Interviewer: What surface of the target does the binder cover?

Designer: The target is a STAS-like domain-containing protein from an unclassified Clostridium. The binder, a nanobody, covers a patch of helices and neighbouring strands where charged and hydrophobic side chains mix. All structures and binding outcomes here are predictions from modelled complexes, not measurements.

Interviewer: Here are the starting sequences, each numbered sequentially rather than by an antibody scheme.

Target: MENEIKLFDVISSNNAETPTQGDLAYNEILPIIRDFLVKEKRFYINFENINNITTAFLNNSIGKLFFELDGKKLEELMAFRGFVNQSQVKTLRHSIANAISLSRVNYKKVSN

Starting nanobody: EVQLVESGGGLVQAGGSLRLSCVASGIELDDYRHAWYRQPPGNERDWVATISGGETDYADSVKGRFTVSRDNAKNTLYLQMNSLEPEDTATYYCWDSILDIWGQGTLVTVSS

Backbone model:
């Protein structure tokens, strides 16, 4: 079976809308994702049964990963599935693009 | 529906050049991680090049000969291949990391 995190199981809700939900999801998924990265295993975050998704939720759940973990490994190993429509995909891609851009600025400053 | 469609492959003599294109639909290619892979006949799919934001990276075997780039206005990923060698013969695929989706591939044959 593929390595997968079902977001519905993490937040116990059909709606992924608030920053607080995002922070809670982040705290739960972070150690799991860290282990996947250490083991260099591809994994999926599955959005099945999530009807509504906001950038506020995504920034605090998924976006924060790019500030804590190896962003290059996240880009290589973390993927997403289970969306009910392309609007959700667009929202996710926007949040991820912003997180990658912001984390690279901070990463480069620290590396110098 | 999200699709990646490669084109630009063909038959070329060693020392020649080709420019591959990957047109995306259903997603925007902005600062997301995208990559080119290739599958030589009878072999596994190998990583070739990655672009993420303004940063690029290349497999050692293609460094200095291949250049990956992106034109956001055309929603298109490119692979410029120079100084082609018979060992570059393969089907070339583009890849979107966020959704873990692949194009159908474009065949490049380099003859001696």

What happens with binder swaps S52W and L99V?

Designer: Predicted binding is much weaker, so the start remains the running best. S52 in CDR2 hydrogen-bonds to target E75, and L99 in CDR3 packs against target V89. Tryptophan may crowd the first site and valine fall short of the second, but the variant has no reliable pose to check.

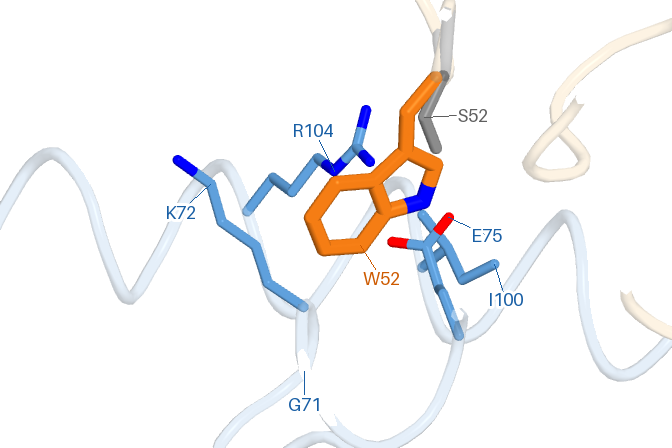
S52W overlaid on the earlier pose near target K72, E75 and R104, with the old side chain gray, the new orange and target residues blue. In every panel, a dashed line is a polar contact in that particular model; a bond that most other predictions lack is treated as absent in the text.

Interviewer: What about D31N with I98L?

Designer: The pair is predicted to be harmless but no help, and is not kept. Position 31 in CDR1 has no lasting contact either way. In CDR3, leucine keeps isoleucine's backbone hydrogen bond to target F80 and its packing on F80, R93 and I96, adding L92. These similar side chains seem to do similar work.

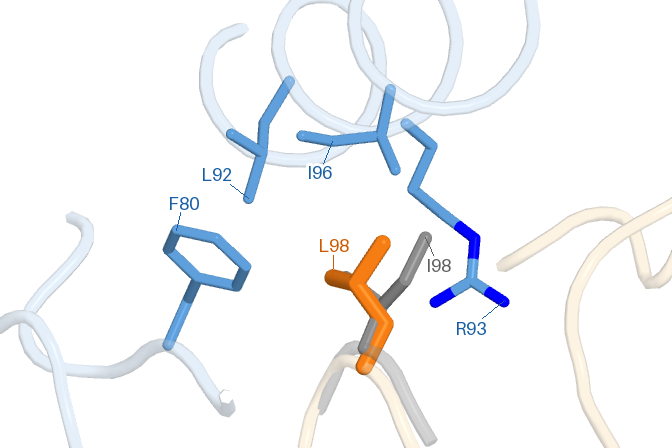
I98L beside target F80, L92, R93 and I96.

Interviewer: And I27M with S97L?

Designer: The modelled interaction gets weaker, so both are dropped. CDR1 position 27 rests on target R93 either way. In CDR3, S97 only grazes the target around R42 and E75, while leucine's backbone hydrogen-bonds to R42. These contacts don't explain the decline.

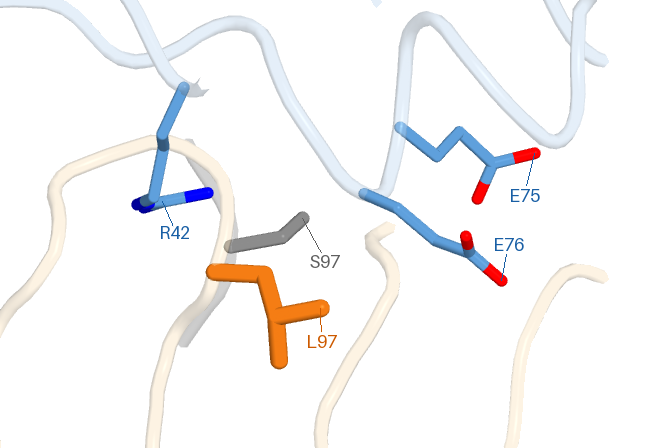
S97L beside target R42, E75 and E76.

Interviewer: How do G54D and I98A fare?

Designer: They are expected to enhance affinity, and this variant becomes the running best. CDR2 position 54 makes no stable contact before or after. A98 keeps the backbone bond and packing with target F80 but gives up R93 and I96, while binder Y32 loses its bond to R93's backbone and its packing on A97. A smaller residue might let the loops settle differently, but neither swap can be credited alone.

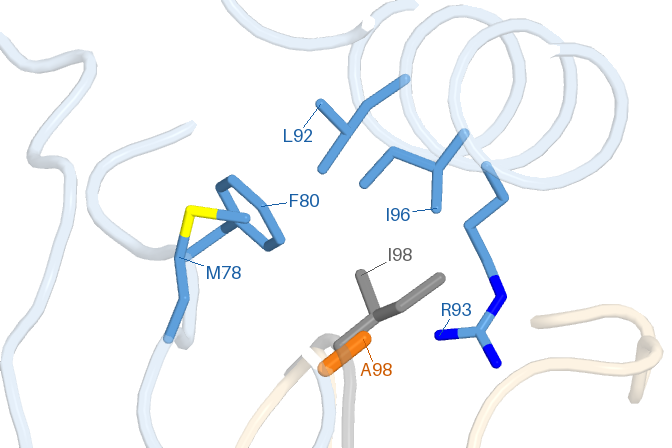
I98A beside target F80, R93 and I96.

Interviewer: What do R33Y and G53E do?

Designer: By the model, this variant is less likely to bind, and it is set aside. In CDR1, tyrosine keeps R33's backbone bond to target E75 and packing on E75 and E76, but removes a positive charge beside those acids. In CDR2, E53 forms a salt bridge with target R104, which glycine only brushed, yet binder S52 loses its hydrogen bonds to E75 and R104. The bridge may not repay those losses.

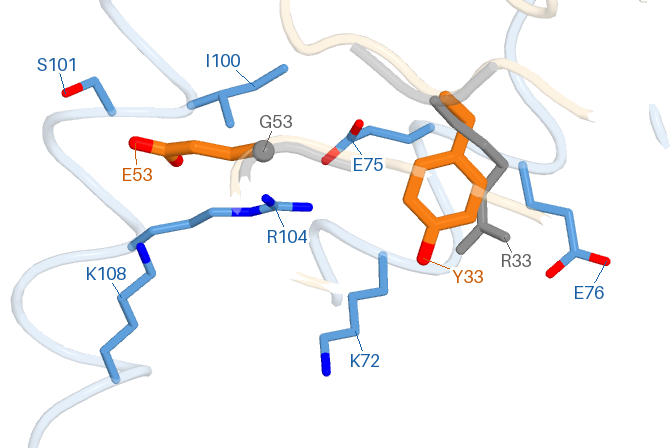
R33Y and G53E near target E75, E76 and R104.

Interviewer: Next, E28D and D31L in CDR1?

Designer: Predicted binding is weaker, and neither carries forward. Position 28 skims target R93 either way. Leucine 31 trades a faint touch on E75 for packing on A97 and I100. However, binder I27 leaves R93, and R33 loses its hold on E75 and lies near the like-charged target R42, which may outweigh the new packing.

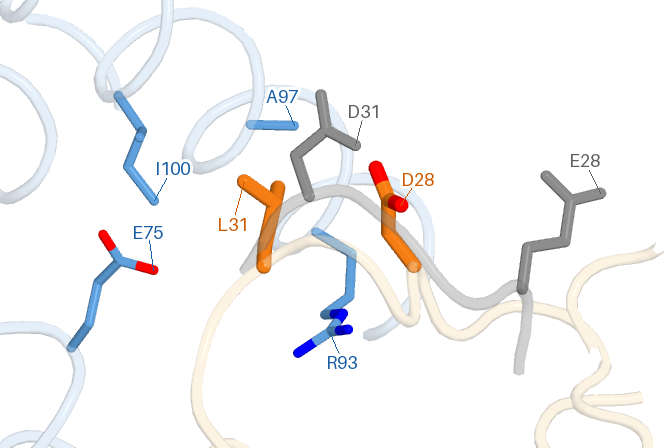
D31L and E28D near target E75, R93, A97 and I100.

Interviewer: How about D30W with S97R?

Designer: That combination is predicted to be very harmful, so the running best stands. W30 in CDR1 swaps a salt bridge with target R93 for packing on R93 and I96. R97 hydrogen-bonds to the target backbone from E75 to L77, but sets a positive charge beside R42, to which serine's backbone was bonded. Binder E28 gains a bridge to R93, while D96 and D100 lose theirs to R93 and R42. Disrupted charge pairing is a plausible cause.

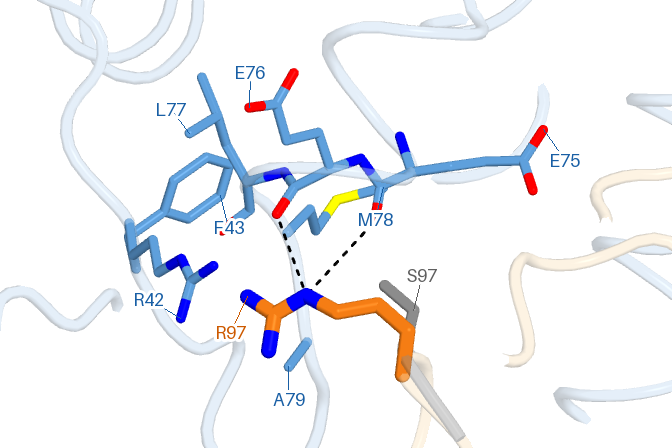
S97R beside target R42, E75, E76 and L77.

Interviewer: And S97Y with A98L?

Designer: Expected affinity is essentially unchanged, and the variant is not adopted. Y97 keeps the backbone bond to target R42 and trades serine's bond to E75 for packing on E76. L98 holds F80 and reaches R93 and I96. Binder R33 exchanges its backbone bond for salt bridges with E75 and E76. Evidently both positions can accept some bulk, at least together.

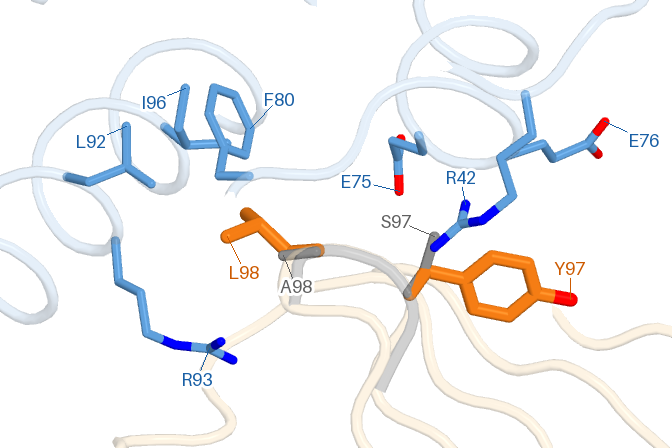
A98L and S97Y near target R42, E76, F80 and I96.

Interviewer: What comes of Y32H and D96A?

Designer: The modelled interaction gets far weaker, and both are discarded. Y32 in the running best packs on target E75, I96 and I100, and D96 in CDR3 pairs with R93. Histidine is smaller and more polar, and alanine cannot form a salt bridge. Either could matter, as no dependable pose emerges.

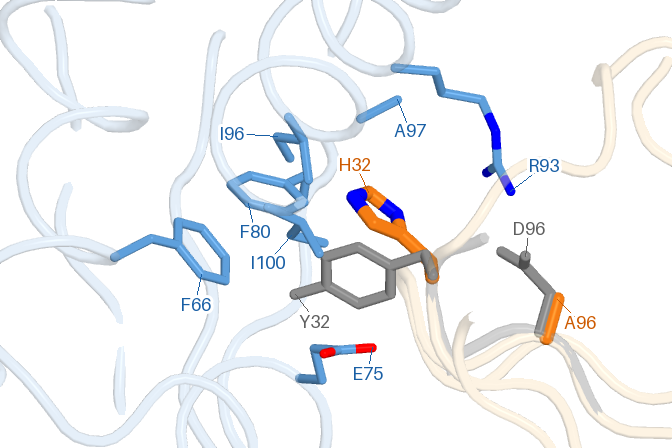
Y32H and D96A overlaid on the earlier pose near target E75, R93, I96 and I100.

Interviewer: What about R33Y with D100K?

Designer: These are expected to reduce affinity sharply and are not kept. R33 lies against target E75 and E76, while D100 in CDR3 forms a salt bridge with R42 and a hydrogen bond with Y44. Lysine would face a like charge, and tyrosine removes a complementary one, though the pose is too uncertain to confirm this.

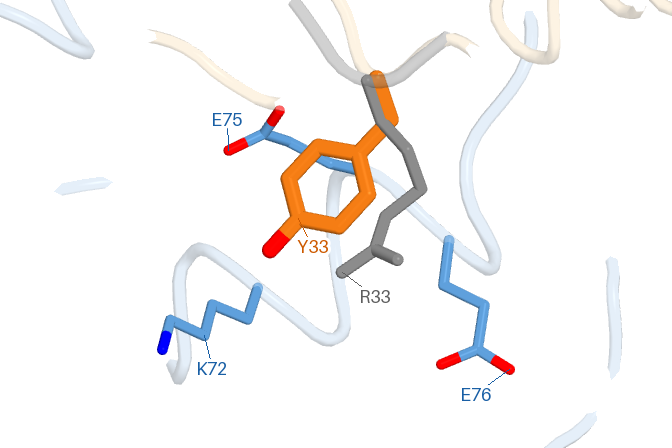
R33Y overlaid on the earlier pose near target K72, E75 and E76.

Interviewer: And D30F with D100F?

Designer: The model makes this variant far less likely to bind, leaving the running best in place. The aspartates pair with target R93 and R42 respectively, and phenylalanine can replace neither salt bridge. That is a likely reason, but again there is no trustworthy pose.

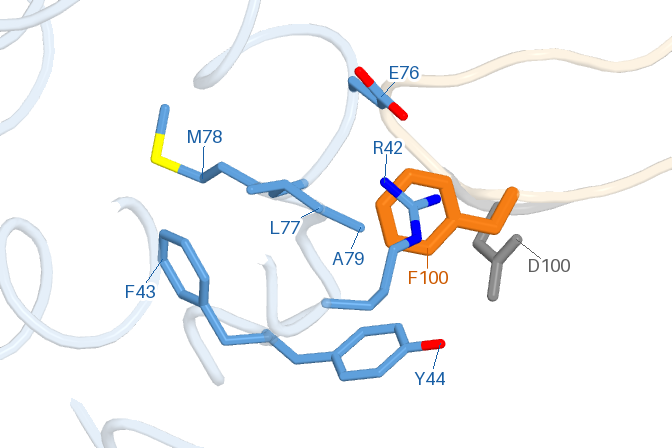
D100F overlaid on the earlier pose near target R42 and Y44.

Interviewer: How do S52I and A98G turn out?

Designer: Predicted binding drops steeply, so neither stays. Isoleucine lacks the hydroxyl with which S52 bonds to target E75 and R104, and only grazes them. G98 keeps the backbone bond to F80 but loses the packing, and may loosen the loop. Binder R33 also loses its backbone bond to E75.

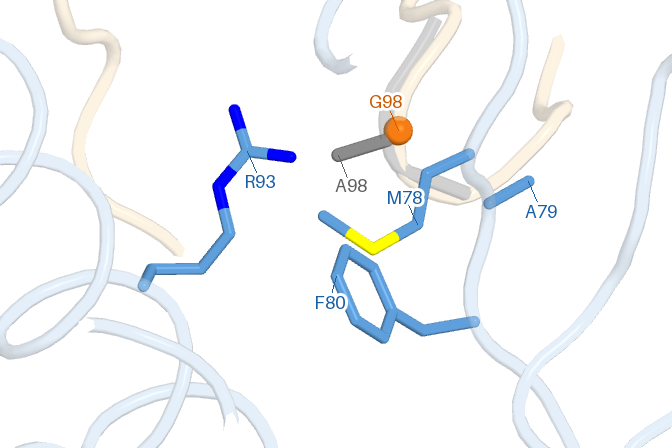
A98G beside target A79, F80 and R93.

Interviewer: What happens with D31L and Y32L?

Designer: The modelled interaction gets much stronger, giving a new running best. L32 packs on target R93, I96 and A97, where tyrosine touched E75, I96 and I100, although binder R33 loses its backbone bond to E75. Position 31 goes from brushing E75 to no lasting contact. Leucine 32 probably suits the helix's hydrophobic face, but it never appears without leucine 31.

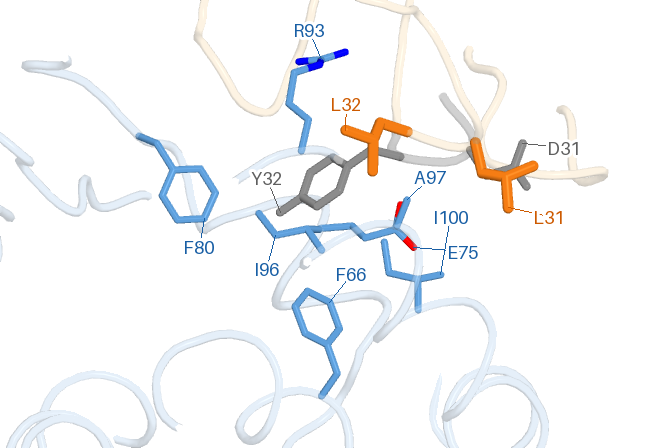
Y32L and D31L near target E75, R93, I96 and A97.

Interviewer: And G26F with H34L, both in CDR1?

Designer: They are predicted to be helpful, and both join the running best. Glycine hardly reached target Q86, whereas F26 lies across Q86, S87 and K90. L34 gives up histidine's faint contact with R93. Binder V2 now packs on Q86, and D30 and L31 on A97, so broader coverage of the helix may explain the gain.

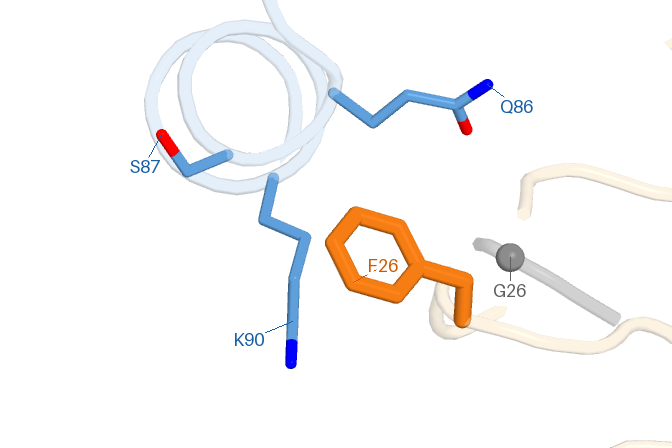
G26F beside target Q86, S87 and K90.

Interviewer: What about F26G with A98P?

Designer: Predicted binding is about level, so the running best holds. G26 merely skims target Q86 and K90, and binder V2, D30 and L31 lose some packing, while E28 gains a hydrogen bond to target H94. Proline keeps both the backbone bond and the packing with F80. Either F26 is dispensable or proline compensates.

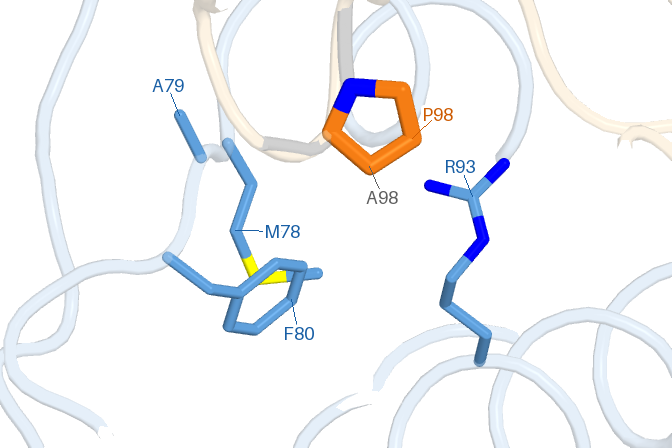
A98P beside target A79, F80 and R93.

Interviewer: And F26G with A98F?

Designer: This pair is expected to reduce affinity and is dropped. G26 again gives up its packing. F98 keeps the F80 backbone bond and spreads over target E75, M78, F80, I96 and I100, but binder L31 leaves A97 and I100, and V2 leaves Q86. Only position 98 differs from the previous variant, so phenylalanine fares worse than proline here, perhaps by displacing CDR1.

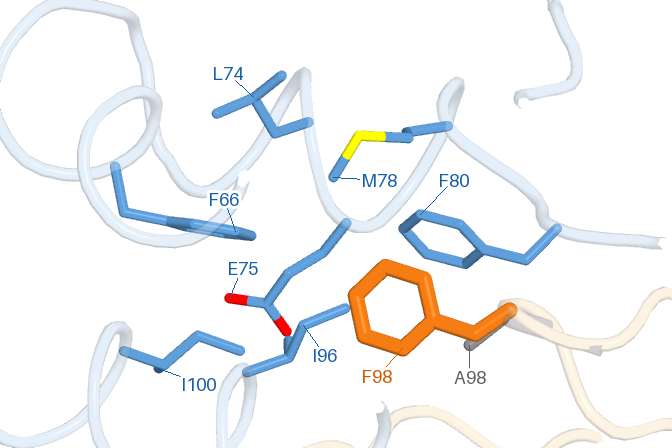
A98F among target E75, M78, F80, I96 and I100.

Interviewer: Which design is best overall?

Designer: The one carrying G26F, D31L, Y32L, H34L, G54D and I98A. Its predicted binding is far stronger than the start's, with a confidently modelled interface.

Final nanobody: EVQLVESGGGLVQAGGSLRLSCVASFIELDLLRLAWYRQPPGNERDWVATISGDETDYADSVKGRFTVSRDNAKNTLYLQMNSLEPEDTATYYCWDSALDIWGQGTLVTVSS

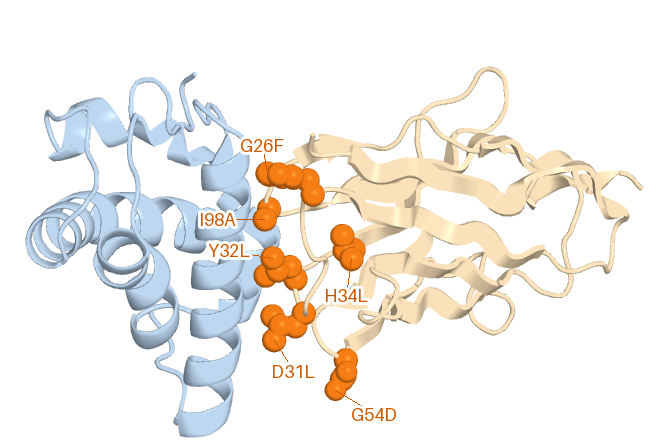
The final complex, with the target pale blue, the binder pale orange and side chains differing from the start as orange spheres.

Interviewer: So what does this target want from a binder?

Designer: The predictions favor leucines at binder positions 31 and 32, against the target helix from R93 to S101, with F26 as a possible extra contact around Q86. Position 98 bonds to target F80 through its backbone. Alanine suits it, and proline or leucine appears tolerable, while variants with glycine or phenylalanine fare worse.

Around that core, they favor keeping polar partners: D30 and D96 near target R93, D100 by Y44 and R42, R33 beside E75 and E76, and a small hydrogen-bonding S52 at E75. They argue against removing those acids, enlarging position 52 or placing positive charge near target R42, though paired swaps leave individual blame uncertain. Extra contacts alone do not promise stronger predicted binding, especially when existing ones are lost.